# Fitting an antibody to ribosomal protein eL31

A surface that mixes lysines and arginines with an exposed tryptophan poses two chemical problems. A binder has to accommodate flexible positive charges that are well solvated by water, and it has to fit against a broad aromatic ring and its nonpolar neighbours. The target here, large ribosomal subunit protein eL31 from Tetrahymena thermophila, presents such a site, built mostly from helices and loops.

Target sequence: MVKQEEKSIDTTVNLHKQCHKISFKKKAPRAIREIVAIAKKTMGTDDVRIDTELNKFIWSNGIRNIPRRVRVRLCKRKNEEEGAQSQFYTLVQHLQVDSYHGLLTEKTKAE

Starting antibody Fv: VH: QVQLVQSGAEVKKPGASVKVSCKASGYTFTNSIMHWVRQAPGQGLEWMGYILLMVGIIKYNEKFRGKATMTSDTSASTAYMELSSLRSDDTAVYYCARSDYAYLAMDYWGQGTTVTVSS VL: DIVMTQSPSTLSASVGDRVTITCKASQDIDDYLAWYQQKPGKAPKLLISDATTLQSGVPSRFSGSGSGTEFTLTISSLQPDDFATYFCQQEDDLPFTFGQGTKLEIK

Backbone model:
């Protein structure tokens, strides 16, 4: 039996590449949905929550203008809420970086 | 358990102003979009504008620029809309409605605030 | 502004009927369209987002279709609770605009 554990993964999402199918008019909501889809696939949780700072970053230039790339931390945590539907959730946090060059998908240790 | 509760009905004279409140609960207020929509008696719906609460950006339908002023108080999880220089054709029901940061469709609405402008 | 034109303006139907309401956009709005239901004295209720996505808690007899400039809301078997006014709304470009509404009445 495979135990699910809390873990964190840092990765870069290429929003320009991931969102090439999306209308140029409504990019910010679609970018968030793409990030959620990546988090679900990567962390194996149905409950994905976007941190406020990440949401601010994606929406910072309005509905049509999104960043080309974003560095995120996918934080899988036990869901200790009363009446929780899922045992785990993933919090997606913004990682501010100077450059995306050479950054790879990395496991991190949560402190 | 998402809930939007608006302030009560208002009766105003022409030239006055009114400030409608919309208190949100059951979700992270600052991680959402708040819209304002009006409906004149027996008429359809008109989108007045929104606040992107996550970034503090406000966009108005140009029809209501100068008439409506949208603000928020994040510590109180409350959005406001002030209507100035009221005229009789400002008589309507005014709704607040939210959308999630991943969608623009307004999935939760306030109960509406009736503003009546009469002499 | 993008003009949304619904048809018909009023529709009379009986319980059990299949009902269709159409919404035309004055320009291509891709799939950025929502459908709302409104009963007298109540706030609108979201039925469908992104032209086809049924909202949680909405009965499966409701469905949406279309893209580009023409969209359809269908009720497969009309129930008494479905007599209301229906609005489409485009979400493609500011200002967001609603159709004029379709009043669905009992025959």
């Amino acid at each position: 039996m495979v135990k699910q554990e809390e873990k964190s993964i840092d990765t870069t999402v290429n929003l320009h590449k991931q969102c090439h199918k999306i209308s140029f008019k409504k990019k910010a909501p679609r970018a968030i949905r793409e990030i959620v889809a990546i988090a679900k696939k990567t962390m194996g949780t149905d409950d994905v929550r976007i941190d406020t700072e990440l949401n601010k970053f994606i929406w910072s230039n309005g509905i049509r203008n999104i960043p080309r790339r974003v560095r995120v931390r996918l934080c899988k945590r036990k869901n200790e809420e009363e009446g929780a539907q899922s045992q785990f959730y993933t919090l997606v946090q913004h990682l501010q970086v100077d450059s995306y060059h050479g950054l790879l998908t990395e496991k991190t240790k949560a402190e | 358990q998402v809930q939007l509760v608006q302030s009560g009905a208002e009766v105003k004279k022409p030239g006055a102003s009114v400030k409608v409140s919309c208190k949100a609960s059951g979700y992270t207020f600052t991680n959402s979009i708040m819209h304002w929509v009006r409906q004149a008696p027996g008429q359809g719906l008109e989108w007045m504008g929104y606040i992107l609460l996550m970034v503090g950006i406000i966009k108005y339908n140009e029809k209501f620029r100068g008439k409506a002023t949208m603000t928020s108080d994040t510590s109180a999880s409350t959005a406001y809309m002030e209507l100035s220089s009221l005229r009789s054709d400002d008589t309507a029901v005014y709704y607040c409605a939210r959308s999630d940061y991943a969608y623009l469709a307004m999935d939760y609405w306030g109960q509406g605030t009736t503003v009546t402008v009469s002499s | 502004d993008i003009v949304m034109t619904q048809s018909p303006s009023t529709l009379s139907a009986s319980v059990g009927d299949r009902v269709t309401i159409t919404c035309k956009a004055s320009q291509d709005i891709d799939d950025y369209l929502a459908w709302y239901q409104q009963k007298p004295g109540k706030a609108p209720k979201l039925l469908i987002s992104d032209a086809t996505t049924l909202q949680s808690g909405v009965p499966s007899r409701f469905s949406g279709s279309g893209s580009g400039t023409e969209f359809t809301l269908t009720i497969s078997s009309l129930q008494p609770d479905d007599f209301a006014t229906y609005f489409c709304q485009q979400e493609d470009d500011l200002p967001f605009t609603f159709g004029q509404g379709t009043k669905l009445e009992i025959k």

All structures and binding outcomes described here come from computation, and none has been measured. Antibody residues are labelled HC for the heavy chain or LC for the light chain, and numbering runs sequentially along each chain rather than following an antibody scheme. Each mutant is made from the parent, the best design so far, and compared with it.

Mutant 1. HC Asn31→Glu changes a CDR-H1 residue that hydrogen-bonds to the backbone of target Ile50 and to target Asn55, against which it also rests. Predicted binding is about the same, and the parent stays. The glutamate trades those contacts for a hydrogen bond to target Thr52, while nearby packing shifts. The gains and losses may roughly cancel.

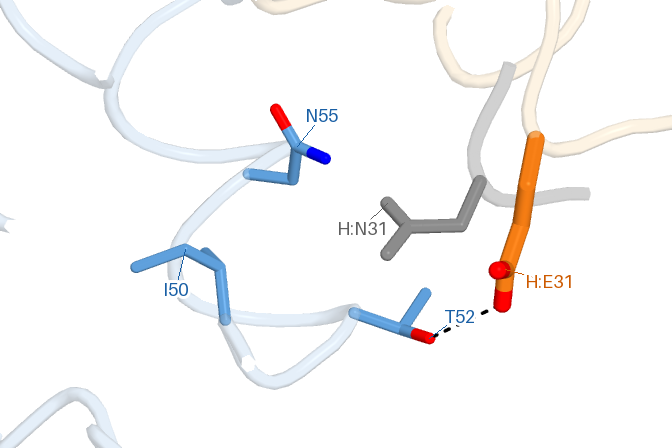
HC Asn31→Glu, with the old side chain in gray, the new one in orange, and target Ile50, Thr52 and Asn55 in blue. Dashes in these pictures mark polar contacts in a single prediction; the text counts only contacts that most of the models share.

Mutant 2. HC Leu104→Thr replaces a CDR-H3 leucine lying against target Lys26, Pro29 and Ile63. The modelled interaction gets weaker, so leucine stays. The mutant cannot be placed reliably on the target, leaving its contacts unknown. Threonine is shorter and more polar, and probably covers this largely nonpolar patch less well.

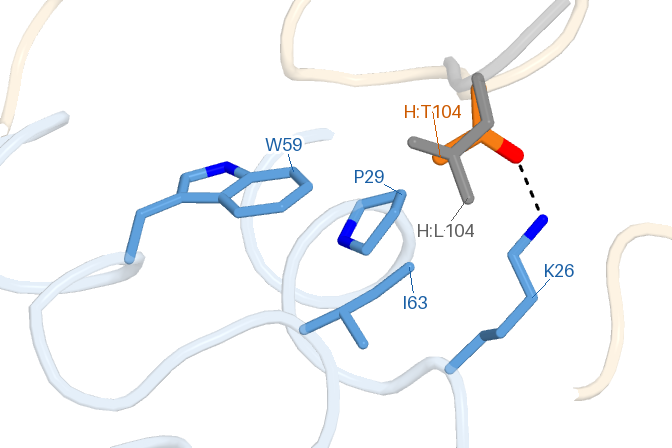
HC Leu104→Thr, with target Lys26, Pro29, Trp59 and Ile63.

Mutant 3. HC Val55→Trp + LC Asp93→Glu alters both chains. The CDR-H2 valine touches target Lys56 and Trp59, and the CDR-L3 aspartate forms a salt bridge with target Arg64. The pair is predicted to weaken binding and is dropped. No dependable structure emerges. Tryptophan may crowd the helix, or the longer acid may misalign the bridge, but their effects cannot be separated.

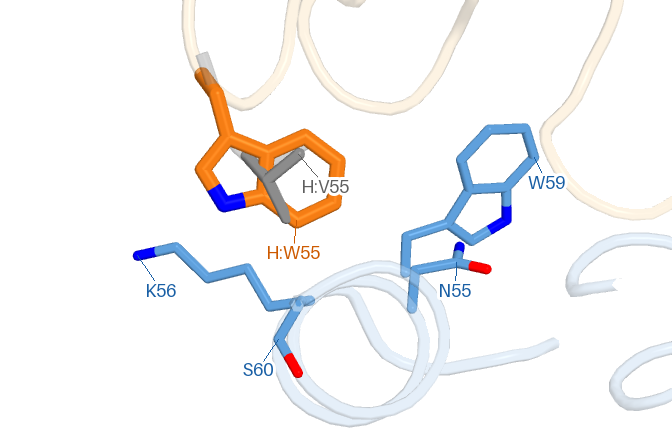
HC Val55→Trp, with target Asn55, Lys56, Trp59 and Ser60.

Mutant 4. HC Val55→Tyr changes only the valine beside target Lys56 and Trp59. The result is a predicted loss, and valine remains. The binding geometry is again uncertain. Both mutants with a large ring here fare worse, which suggests that the space suits a compact side chain.

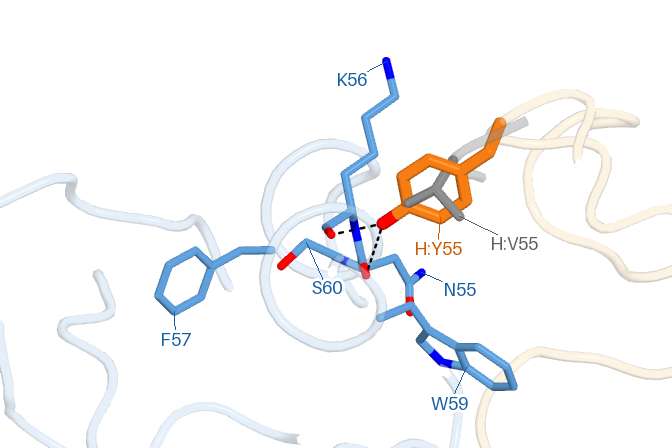
HC Val55→Tyr, with target Asn55, Lys56, Phe57, Trp59 and Ser60.

Mutant 5. LC Asp92→Gln replaces a CDR-L3 acid that lies against target Lys25 and forms a salt bridge with it. This mutant is expected to be a weaker binder and is set aside. Its contacts cannot be read with confidence. Glutamine can hydrogen-bond but has no negative charge, so loss of the ion pair is a likely cause.

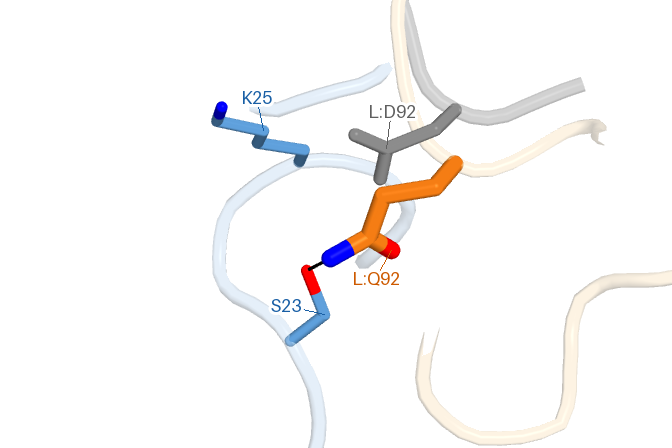
LC Asp92→Gln, with target Ser23 and Lys25.

Mutant 6. LC Asp50→Trp substitutes the CDR-L2 aspartate that pairs with target Arg33. The predicted effect is negative, and the parent is retained. The model settles on no clear arrangement. Although tryptophan can stack against arginine, that requires room and a suitable angle, and here the ring apparently does not make up for the salt bridge.

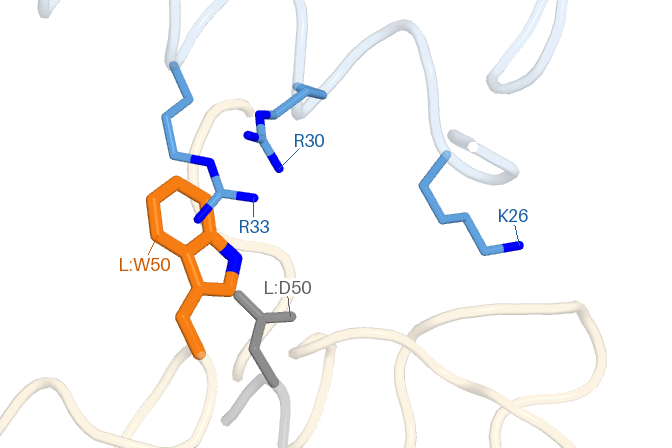
LC Asp50→Trp, with target Lys26, Arg30 and Arg33.

Mutant 7. HC Ile57→Tyr changes a CDR-H2 residue that only grazes target Ser60 and Gly62. The modelled interaction is essentially unchanged, so isoleucine stays. Tyrosine finds no lasting contact, though HC Asn31 and HC Met54 exchange some partners. This position probably lies at the rim, where a larger side chain can point into solvent.

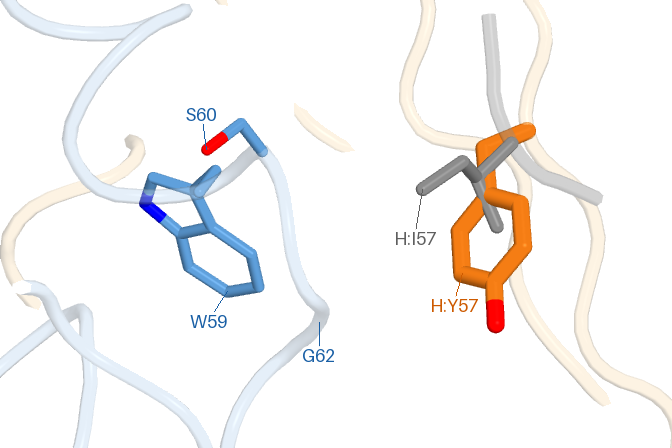
HC Ile57→Tyr, with target Trp59, Ser60 and Gly62.

Mutant 8. HC Tyr103→Gln replaces a CDR-H3 tyrosine resting on target Arg33. The mutation is predicted to weaken binding and is not kept. There is no trustworthy model of the new contacts. An aromatic face can attract arginine's flat, charged end through a cation–π interaction, and glutamine may lack that advantage here.

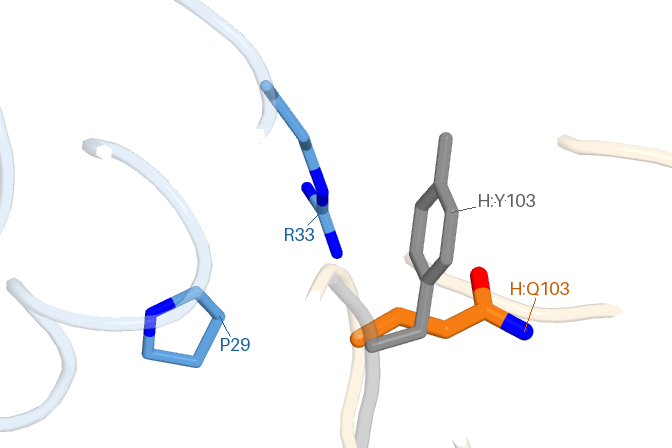
HC Tyr103→Gln, with target Pro29 and Arg33.

Mutant 9. HC Met54→Ala shortens a CDR-H2 side chain that touches target Asn55 and Trp59. The modelled interaction gets much stronger, and this mutant becomes the parent. Alanine sits against target Lys56 instead, and HC Leu104 gains contact with target Trp59. HC Asn31 shifts its packing from target Asn55 to Thr52, while HC Tyr101 loses touch with target Ile32 and Ile50. Removing a long, flexible side chain may let the loops settle more comfortably around the helix. A residue can touch the target and still be a poor fit.

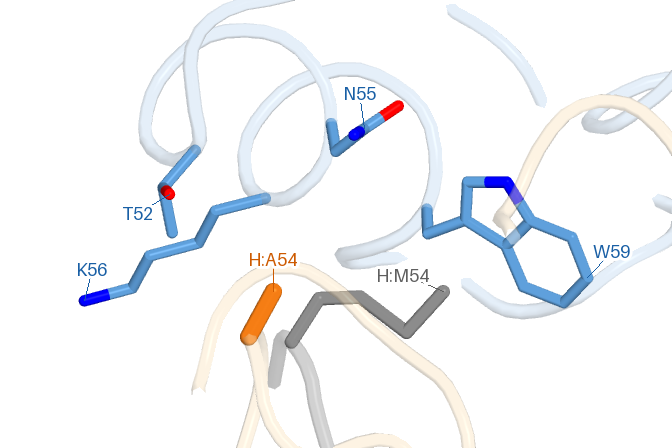
HC Met54→Ala, with target Thr52, Asn55, Lys56 and Trp59.

Mutant 10. LC Glu91→Asp shortens a CDR-L3 residue whose backbone hydrogen-bonds to target Lys26. A predicted loss follows, and glutamate stays. Aspartate keeps the hydrogen bond and adds a salt bridge to the same lysine. However, LC Asp31 loses its bridge to target Arg30, and HC Val55 loses contact with target Trp59. The local gain seems to be outweighed by costs elsewhere.

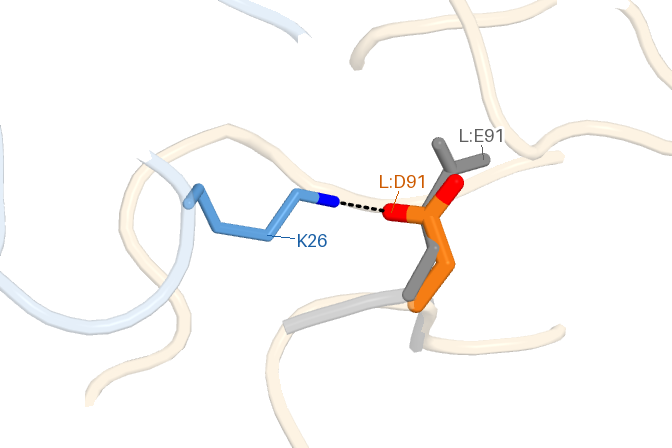
LC Glu91→Asp, with target Lys26.

Mutant 11. LC Tyr32→Phe removes the hydroxyl from a CDR-L1 residue that lies against target Lys26 and Arg30 and hydrogen-bonds to the latter. The predicted effect is neutral, and the parent stands. Phenylalanine loses the hydrogen bond, keeps the packing and also reaches target Arg33. Nearby, LC Asp92 switches its salt bridge from target Lys25 to Lys26. The hydroxyl appears dispensable.

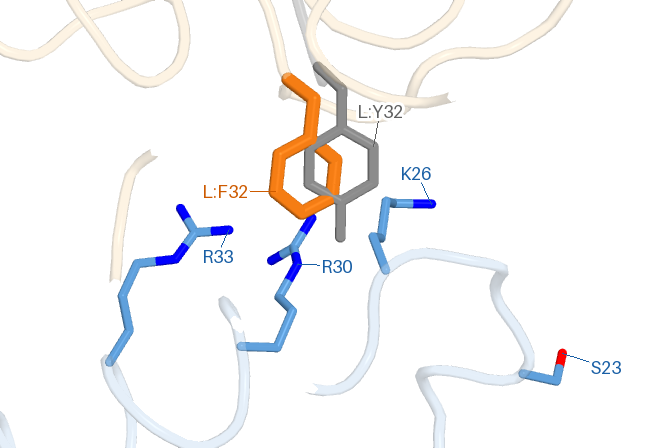
LC Tyr32→Phe, with target Ser23, Lys26, Arg30 and Arg33.

Mutant 12. HC Tyr101→Ile replaces a CDR-H3 residue that rests on target Asn55 and Trp59 and hydrogen-bonds to that tryptophan through its own backbone. The mutant is expected to be a much weaker binder and is discarded. No reliable placement is found. A smaller side chain that branches close to the backbone may be unable to reproduce the ring's fit or its support of the loop.

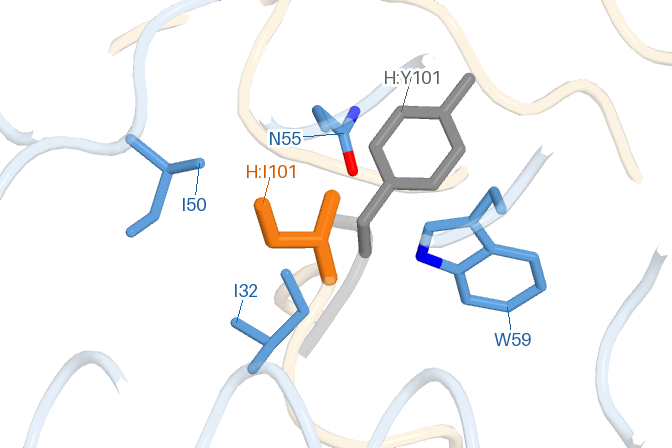
HC Tyr101→Ile, with target Ile32, Ile50, Asn55 and Trp59.

Mutant 13. HC Asp100→Thr + LC Tyr32→Phe changes a CDR-H3 aspartate with no persistent target contact, along with the tyrosine beside target Lys26 and Arg30. There is a slight predicted gain, and both mutations enter the parent. Threonine also makes no stable contact, and phenylalanine touches only target Lys26, so the contacts do not explain the gain. Because the LC mutation was neutral alone, threonine may help indirectly, either by itself or in combination with it.

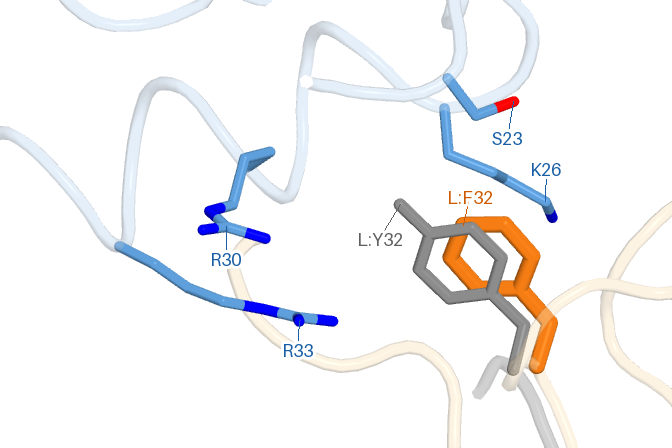
LC Tyr32→Phe, shown beside target Ser23, Lys26, Arg30 and Arg33.

Mutant 14. HC Leu52→Pro changes a CDR-H2 residue in contact with target Trp59. It is predicted to strengthen binding slightly and is carried forward. Proline keeps that contact, and LC Glu91 gains a salt bridge to target Lys26. Since proline restricts the backbone, it may hold the loop in a useful shape while still offering a nonpolar surface.

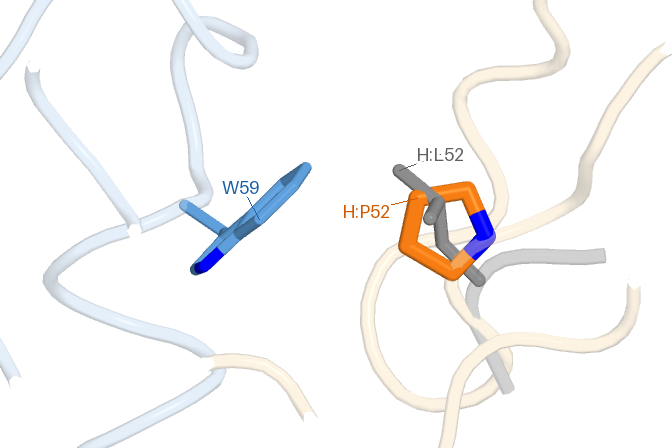
HC Leu52→Pro, with target Trp59.

Mutant 15. LC Asp93→Trp replaces an acid that now touches target Lys25 as well as pairing with target Arg64. Predicted binding holds level, and aspartate stays. Tryptophan gives up the salt bridge but lies against both residues, while LC Asp31 gains a bridge to target Arg30 and LC Asp92 adds packing against target Lys25. These contacts plausibly compensate for the lost charge.

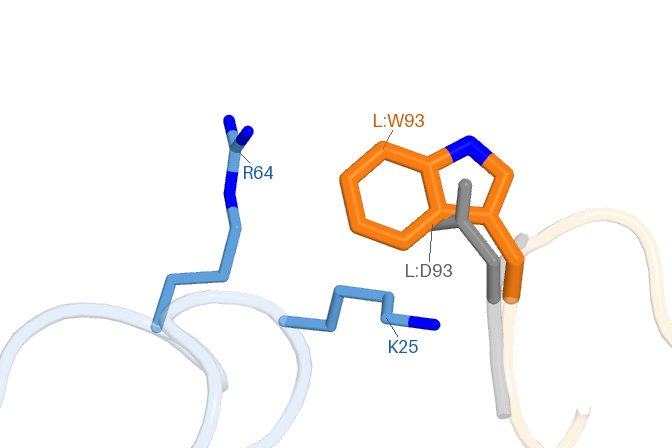
LC Asp93→Trp, with target Lys25 and Arg64.

Mutant 16. HC Thr30→Ser removes a methyl group from a CDR-H1 residue that just brushes target Thr52. The predicted effect is slightly positive, making this the new parent. Serine has the same marginal contact, so the interface offers no clear explanation.

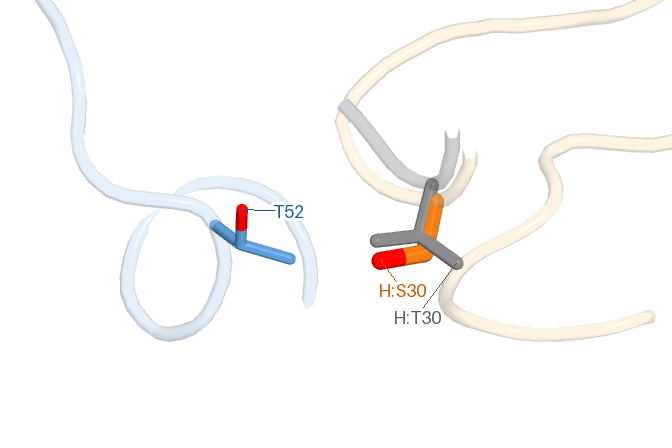
HC Thr30→Ser, with target Thr52.

Mutant 17. HC Tyr101→Val replaces the tyrosine that sits against target Asn55 and Trp59 and makes a backbone hydrogen bond to the latter. The modelled interaction gets far weaker, and tyrosine stays. Valine keeps these contacts and even adds target Ile32. Other contacts appear elsewhere, but HC Ala54 loses target Lys56 and HC Leu104 loses target Trp59. Taken with the isoleucine result, this suggests that tyrosine's size and shape support the surrounding interface in a way that merely touching the same residues does not.

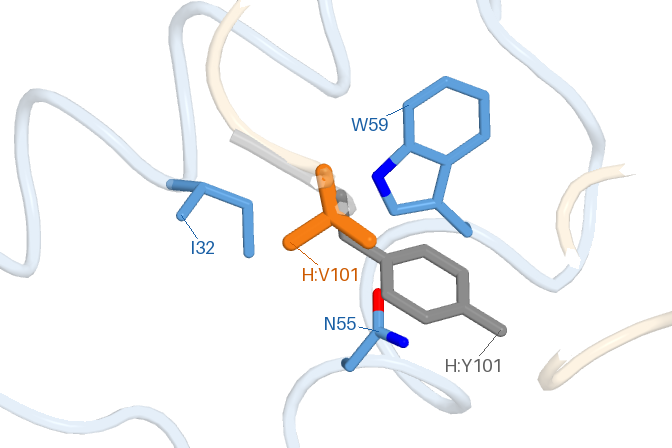
HC Tyr101→Val, with target Ile32, Asn55 and Trp59.

The best design overall is mutant 16, which carries HC Thr30→Ser + HC Leu52→Pro + HC Met54→Ala + HC Asp100→Thr + LC Tyr32→Phe. It is expected to be a much stronger binder than the starting antibody, and its interface is modelled with confidence.

Final sequence: VH: QVQLVQSGAEVKKPGASVKVSCKASGYTFSNSIMHWVRQAPGQGLEWMGYIPLAVGIIKYNEKFRGKATMTSDTSASTAYMELSSLRSDDTAVYYCARSTYAYLAMDYWGQGTTVTVSS VL: DIVMTQSPSTLSASVGDRVTITCKASQDIDDFLAWYQQKPGKAPKLLISDATTLQSGVPSRFSGSGSGTEFTLTISSLQPDDFATYFCQQEDDLPFTFGQGTKLEIK

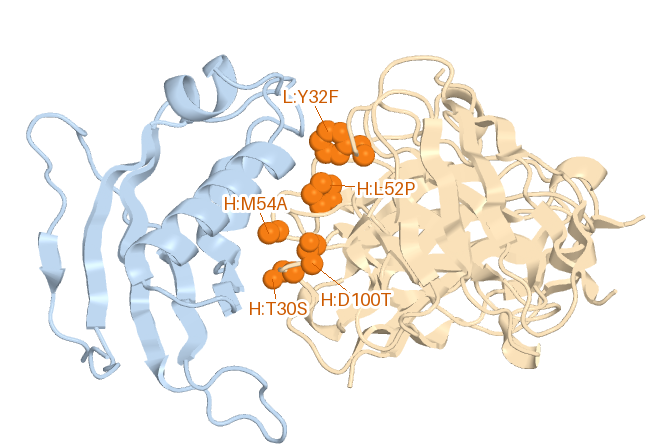
The final complex, with the target in pale blue, the antibody in pale orange and the side chains that differ from the start as orange spheres.

For this target, the predictions favor compact nonpolar side chains around the helix bearing target Lys56 and Trp59. HC Ile33, Pro52, Val55 and Leu104 gather around the tryptophan, while HC Ala54, the source of the largest predicted gain, meets the lysine. In CDR-H3 they favor keeping the aromatic rings, with HC Tyr101 against target Asn55 and Trp59 and HC Tyr103 against target Arg33. HC Asn31 and the backbone of HC Ala102 add hydrogen bonds.

On the basic side of the site, the predictions favor acids, with LC Asp50 facing target Arg33 and LC Asp92 facing target Lys25. LC Asp93 pairs with target Arg64, though tryptophan is tolerated in its place. The changes to avoid are aromatic bulk at HC 55, a small polar residue at HC 104, loss of the charge at LC 50 or LC 92, a shorter acid at LC 91, loss of the ring at HC 103 and, above all, a branched aliphatic residue in place of HC Tyr101.